# Editing a minibinder against an Actinomycetes ATPase

Target sequence: MSTTKRYVVTRRIHAAPQDVFRVLADPARHKDTEPGDWVRDAIDPQPITDTGQIFAINMFLEQAGGHYVMHNRVTEYDEDRTIAWEPGLLDDAGNHSPGGWFWRYDLQPDGDATAVTLTYDWTDTPQSFADQIGGMPPFPEQFIAESLATLDRAVR

Starting binder: MSVLEFFVKAYEEGDFSEFLSFLKNNNRSAHDQVVNFVKKYSGDDDLSEDELVEILKKIFQEDPKIAYYLLFSSR

All structures here, and all gains, losses and ties in binding, are computed estimates rather than measurements.

## Step 1: L to H at position 70, R to Y at position 75

Binder L70 grazes target A64 and Y68. The binder's terminal R75 forms a salt bridge with target E34 and hydrogen-bonds to T33 and Y105. With these edits, the working design is predicted to remain the better binder by far. No reliable pose emerges, though tyrosine could not keep that salt bridge.

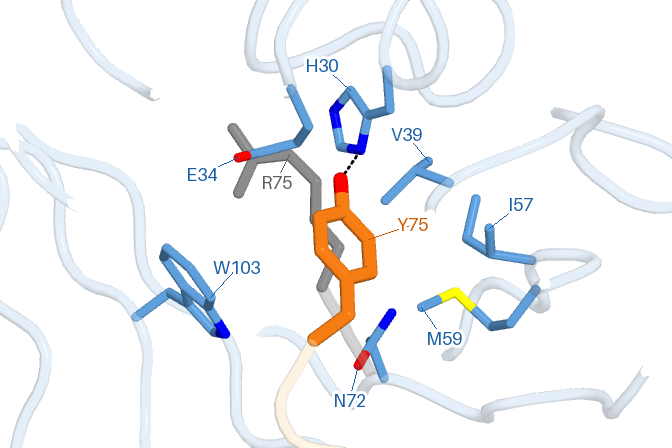
R to Y at position 75 near target E34 and V39, with the old side chain gray, the new one orange and target residues blue. Dashes in these pictures mark polar contacts in a single prediction; the text follows the consensus of the predictions, so the two can differ.

## Step 2: N to R at position 27, L to W at position 71

Binder N27 hydrogen-bonds to the target's L90 backbone and contacts D91 and D92; binder L71 skims target M70 and L89. The edits greatly weaken predicted binding. The pose is too uncertain to interpret, but both larger side chains may crowd the interface.

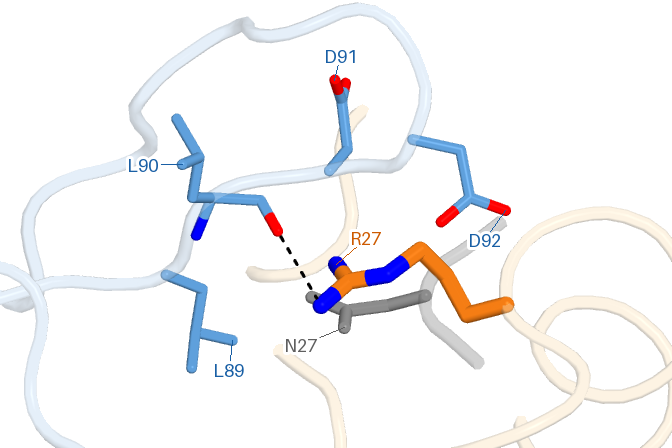
N to R at position 27, beside target L90, D91 and D92.

## Step 3: F to W at position 37, S to M at position 74

Binder F37 lies against target A64 and G65, and binder S74 against target P87. Given these edits, the model expects much diminished binding. Again it finds no dependable pose, leaving the cause open.

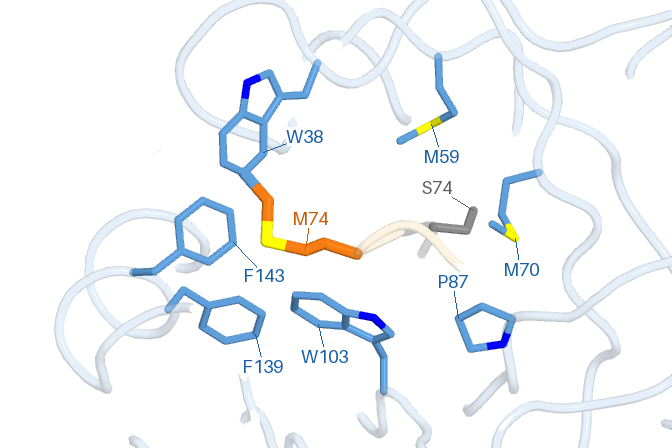
S to M at position 74, near target W38, P87 and W103.

## Step 4: E to Y at position 12, S to I at position 73

Binder E12 just reaches target Q132, while binder S73 brushes target W38, Y68, M70 and W101. In summary, a predicted setback. Y12 finds no lasting partner. I73 meets target W38 and Y68, but binder F72 loses target F129, so the branched side chain may displace its neighbour.

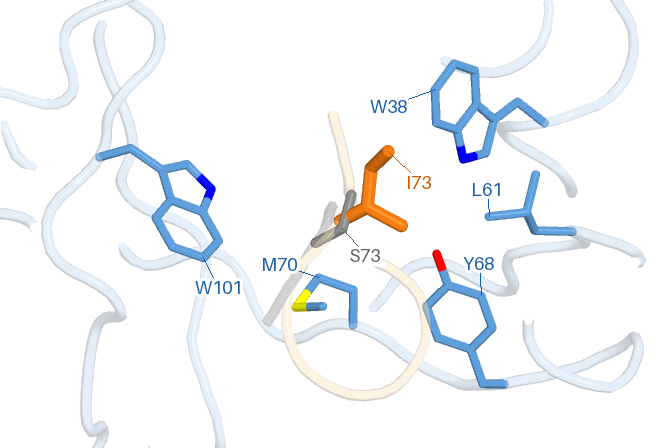
S to I at position 73, near target W38 and Y68.

## Step 5: Y to D at position 11, A to V at position 30

Binder Y11 rests on target Q132, and binder A30 on target L89. The working design should stay ahead in predicted binding. Both contacts persist and D11 adds a hydrogen bond to Q132, but binder Q33 loses its bond to the target's V69 backbone, suggesting a small, unfavorable shift.

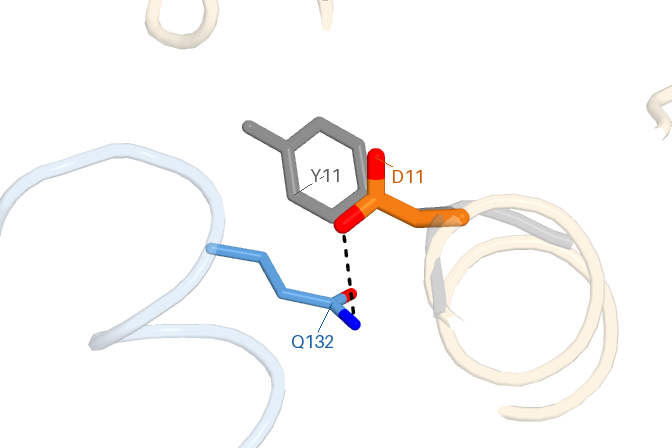
Y to D at position 11, beside target Q132.

## Step 6: F to Y at position 37, Y to H at position 68

Binder F37 covers target A64 and G65. Binder Y68 sits among target W101, F129, I133, M136 and P138, hydrogen-bonding to Y120. These edits weaken modelled binding. Both rings keep their packing partners, but H68 misses Y120 and, being smaller and more polar, probably suits this hydrophobic pocket less.

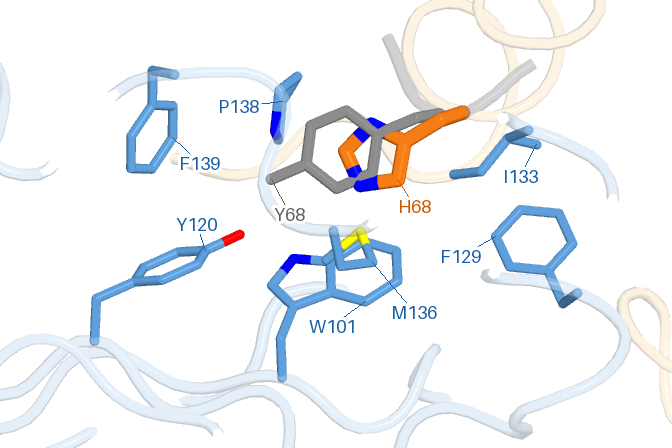
Y to H at position 68, among target W101, Y120 and M136.

## Step 7: S to K at position 74, R to Y at position 75

Binder S74 touches target P87, and binder R75 pairs with target E34. The model expects diminished binding. K74 moves to target W38 and L61, and Y75 to W38, W103 and F143. The aromatic packing apparently cannot replace arginine's salt bridge and hydrogen bonds.

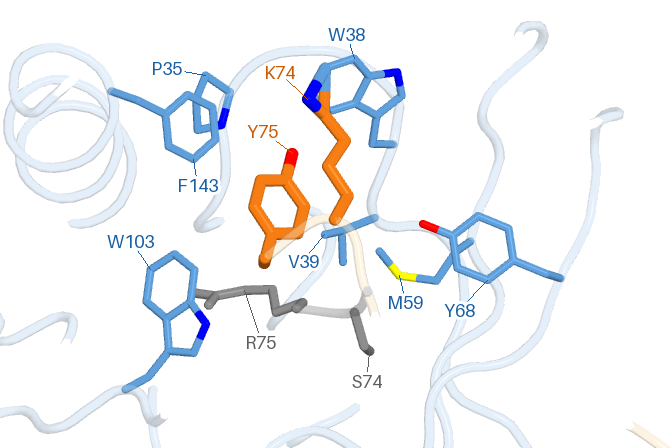
S to K at position 74 and R to Y at position 75 near target W38 and W103, with the old binder overlaid on the new pose.

## Step 8: Y to M at position 69, S to I at position 73

Binder Y69, in the last helix, contacts target L61 and P138; binder S73 makes only glancing contacts. The predicted result is a large setback. M69 trades target P138 for Q63, while I73 reaches W38, L61, Y68 and P138. Hydrogen bonds to target Q132 and D92 disappear elsewhere. Losing the ring, crowding position 73, or both may be responsible.

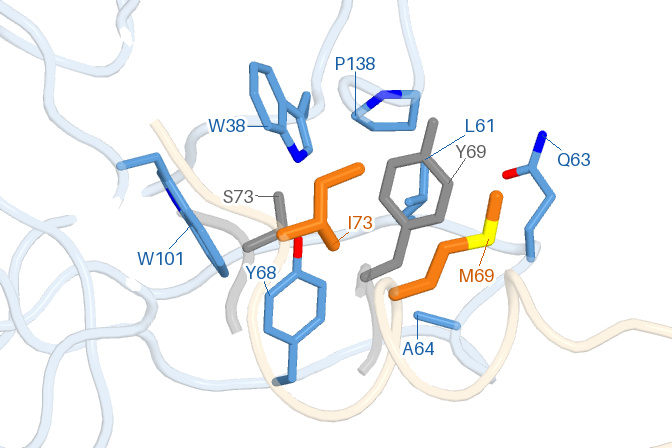
Y to M at position 69 and S to I at position 73, near target W38, L61 and P138.

## Step 9: Y to W at position 69, S to G at position 73

Binder Y69 spans target L61 and P138, and binder S73 skims target Y68 and its surroundings. With these edits, the working design is predicted to be outperformed, and both are carried forward. W69 keeps both partners and adds target W38, while G73 stays in light contact. The broad indole likely covers this hydrophobic patch better, perhaps using room freed by glycine.

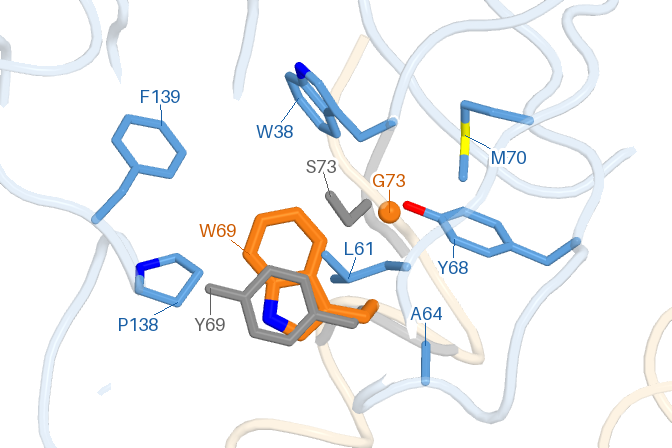
Y to W at position 69 and S to G at position 73, near target W38, L61 and P138.

## Step 10: Y to F at position 11, F to A at position 72

Binder Y11 contacts target Q132, and binder F72 contacts target L89 and W101. The pair weakens predicted binding. F11 keeps Q132, but A72 retains only W101, probably leaving a hydrophobic gap. Binder V8 also loses its hydrogen bond to target Q132.

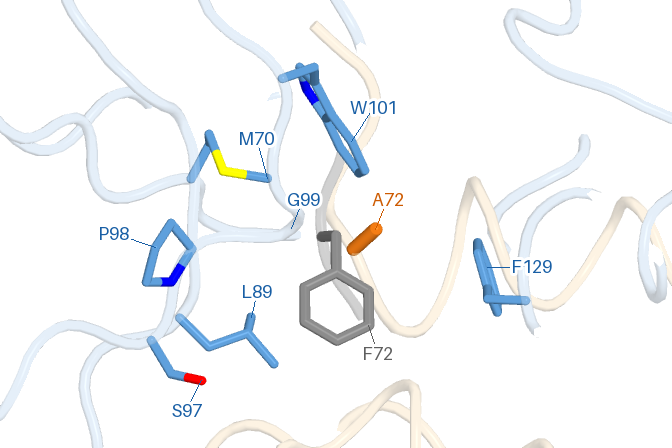
F to A at position 72, near target L89 and W101.

## Step 11: L to Y at position 4, I to V at position 66

Binder L4, in the first helix, nestles against target G99, P126 and F129; binder I66 grazes target Q63. The model expects sharply diminished binding. V66 changes little. Y4 hydrogen-bonds to the target backbone at S97 and G99 but leaves P126, and binder V8 loses its bond to target Q132. The rigid ring may push the helix aside.

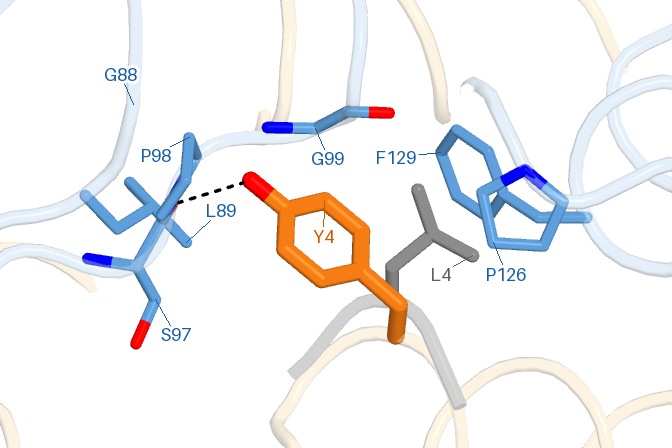
L to Y at position 4, near target S97, G99 and P126.

## Step 12: N to K at position 26, K to Y at position 65

Binder N26 shares a backbone hydrogen bond with target D92. Binder K65 bonds to the target's I133 backbone and touches P138. Overall, a large predicted setback. K26 keeps its bond, and Y65 makes new ones to the target's G134 and G135 backbone. The contacts do not explain the drop.

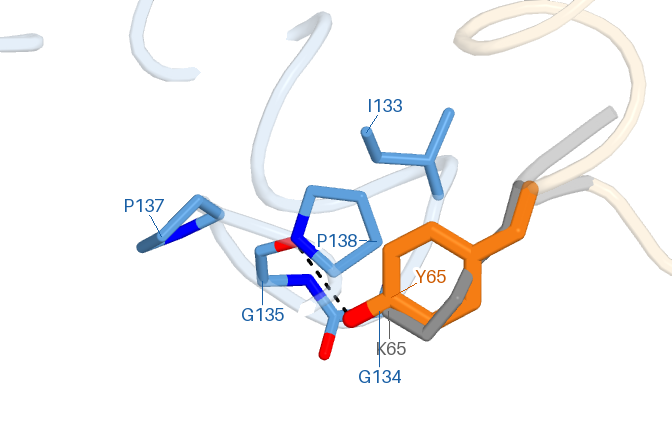
K to Y at position 65, beside target G134, G135 and P138.

## Step 13: V to I at position 8, Y to M at position 68

Binder V8 contacts target S128, F129 and Q132, while binder Y68 fills its pocket and bonds to target Y120. The working design is expected to remain the better binder. I8 exchanges target S128 for P126. M68 keeps the hydrophobic contacts but, like histidine earlier, lacks the Y120 bond, suggesting that tyrosine's hydroxyl matters.

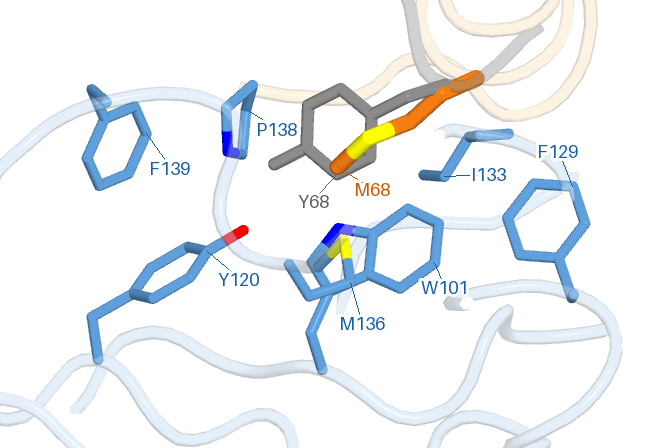
Y to M at position 68, among target W101, Y120 and M136.

## Step 14: L to M at position 4, V to I at position 8

Binder L4 touches target G99, P126 and F129; binder V8 touches target S128, F129 and Q132. These edits strengthen predicted binding, and both join the working design. M4 keeps leucine's partners and I8 adds P126. Flexible methionine and the larger isoleucine plausibly fill this surface more snugly. That I8 appears here also points to M68 as the liability in step 13.

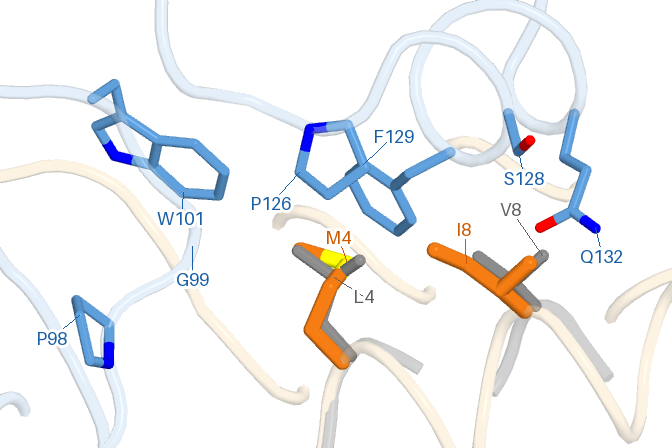
L to M at position 4 and V to I at position 8, near target P126, F129 and Q132.

## Step 15: K to L at position 65, R to K at position 75

Binder K65 now rests on target I133, and binder R75 still pairs with target E34. The model expects essentially unaltered binding, so the working design stands. L65 contacts target I133 and P138. K75 preserves the salt bridge and Y105 hydrogen bond, suggesting that either positive side chain can serve.

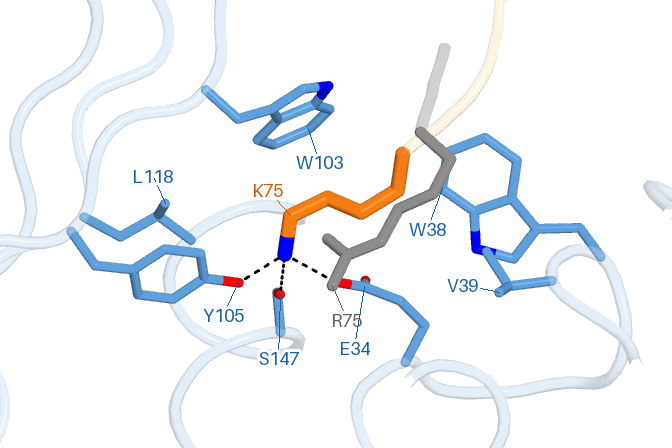
R to K at position 75, near target E34 and Y105.

## Step 16: Y to R at position 11, R to Y at position 75

Binder Y11 lies on target Q132; binder R75 bonds to target T33, E34 and Y105. In summary, a predicted setback. R11 gains a hydrogen bond to the Q132 backbone, while Y75 merely packs against target E34, V39 and M59. The missing charge is again a likely cause.

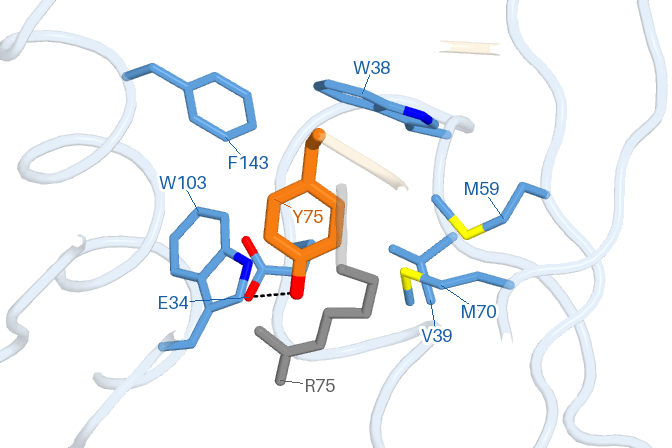
R to Y at position 75 near target E34 and V39, with the old binder overlaid on the new pose.

## Step 17: N to Y at position 26, S to W at position 74

Binder N26 holds target D92 through its backbone. Binder S74 now touches target W38 and hydrogen-bonds to W103. The working design stays far ahead in predicted binding. Y26 keeps the backbone bond. W74 lodges among target W38, W103, F139 and F143, but binder R75 loses its bond to target T33, so the bulk may disturb the terminus.

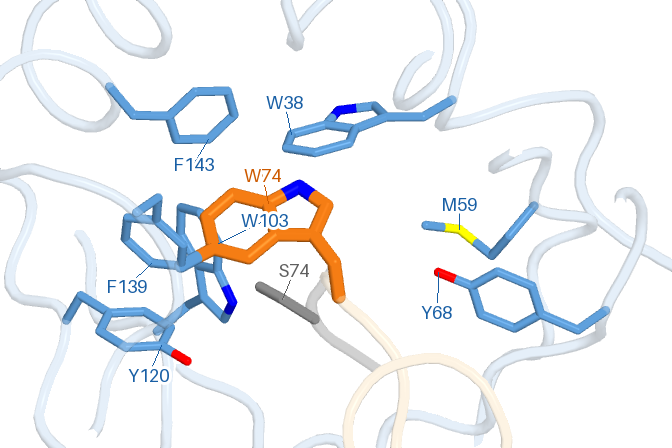
S to W at position 74, among target W38, W103 and F143.

## Step 18: N to H at position 25, N to S at position 27

Binder N25 grazes target D92, and binder N27, in a loop, now only rests on target D91. The edits strengthen modelled binding and are both kept. H25 has no stable partner. S27 retains D91 and restores the hydrogen bond to the target's L90 backbone, so a short polar side chain probably fits this loop well.

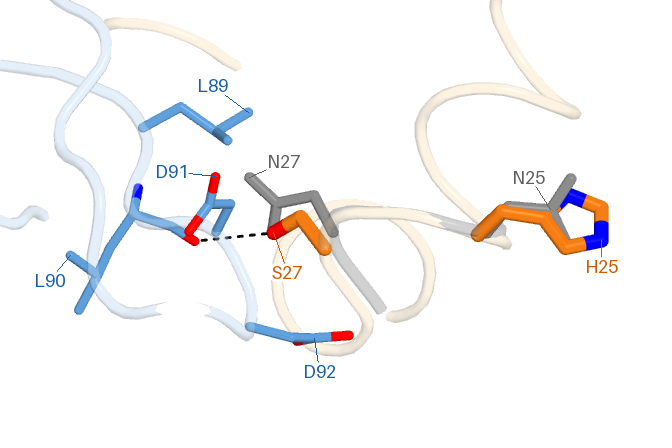
N to H at position 25 and N to S at position 27, near target L90, D91 and D92.

## Step 19: N to F at position 26, W to L at position 69

Binder N26 bonds to the target's D92 backbone, and binder W69 covers target W38, L61, A64 and P138. The model expects much diminished binding, so neither edit is kept. F26 adds target L89 and D91, but L69 loses W38 and P138. Leucine is probably too small for the patch, though every replacement of N26 has also accompanied a large predicted drop.

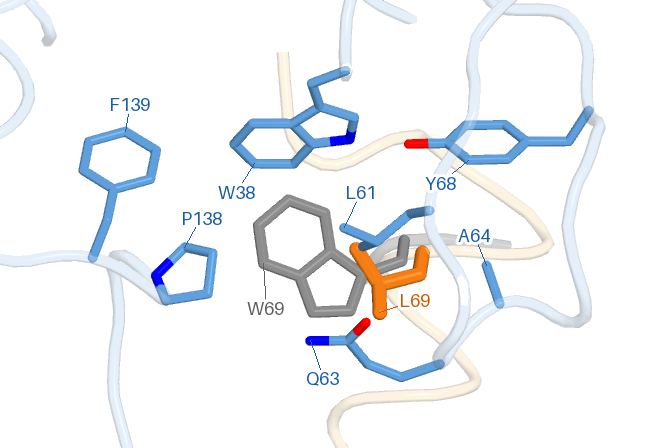
W to L at position 69, near target W38, L61 and P138.

## The resulting design

The best design combines the edits of steps 9, 14 and 18. It has a confidently modelled interface and is predicted to bind far better than the starting binder.

Final binder: MSVMEFFIKAYEEGDFSEFLSFLKHNSRSAHDQVVNFVKKYSGDDDLSEDELVEILKKIFQEDPKIAYWLLFGSR

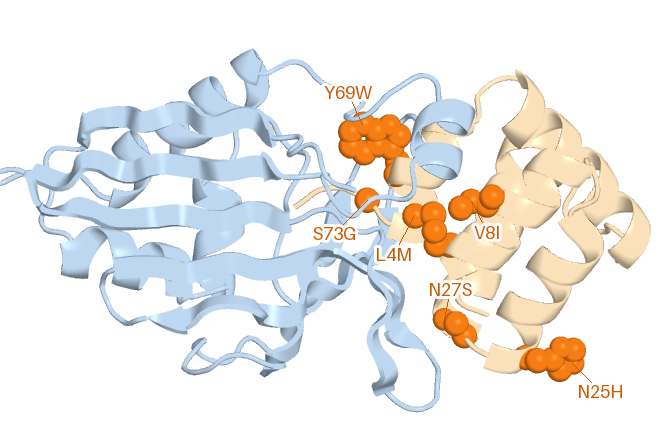
The final complex, with the target pale blue, the binder pale orange and side chains that differ from the start as orange spheres.

## What this target wants

The predictions favor an aromatic core on the binder's last helix: Y68 in the hydrophobic pocket with its hydroxyl reaching target Y120, W69 across target W38, L61 and P138, and F72 against target W101. On the first helix they favor aliphatic side chains, M4 and I8, over target P126 and F129.

At the edges, they favor a positive charge at binder position 75 for target E34, and a short polar residue at 27 for the target's L90 backbone. Binder Y11, N26 and F37 are best left alone on this evidence.

Designs fare worse in the predictions with bulk at binder positions 73 and 74, smaller side chains in the aromatic core, or tyrosine at 4, 65 or 75, even when new contacts appear. Since all edits come in pairs, these preferences for individual positions remain inferences.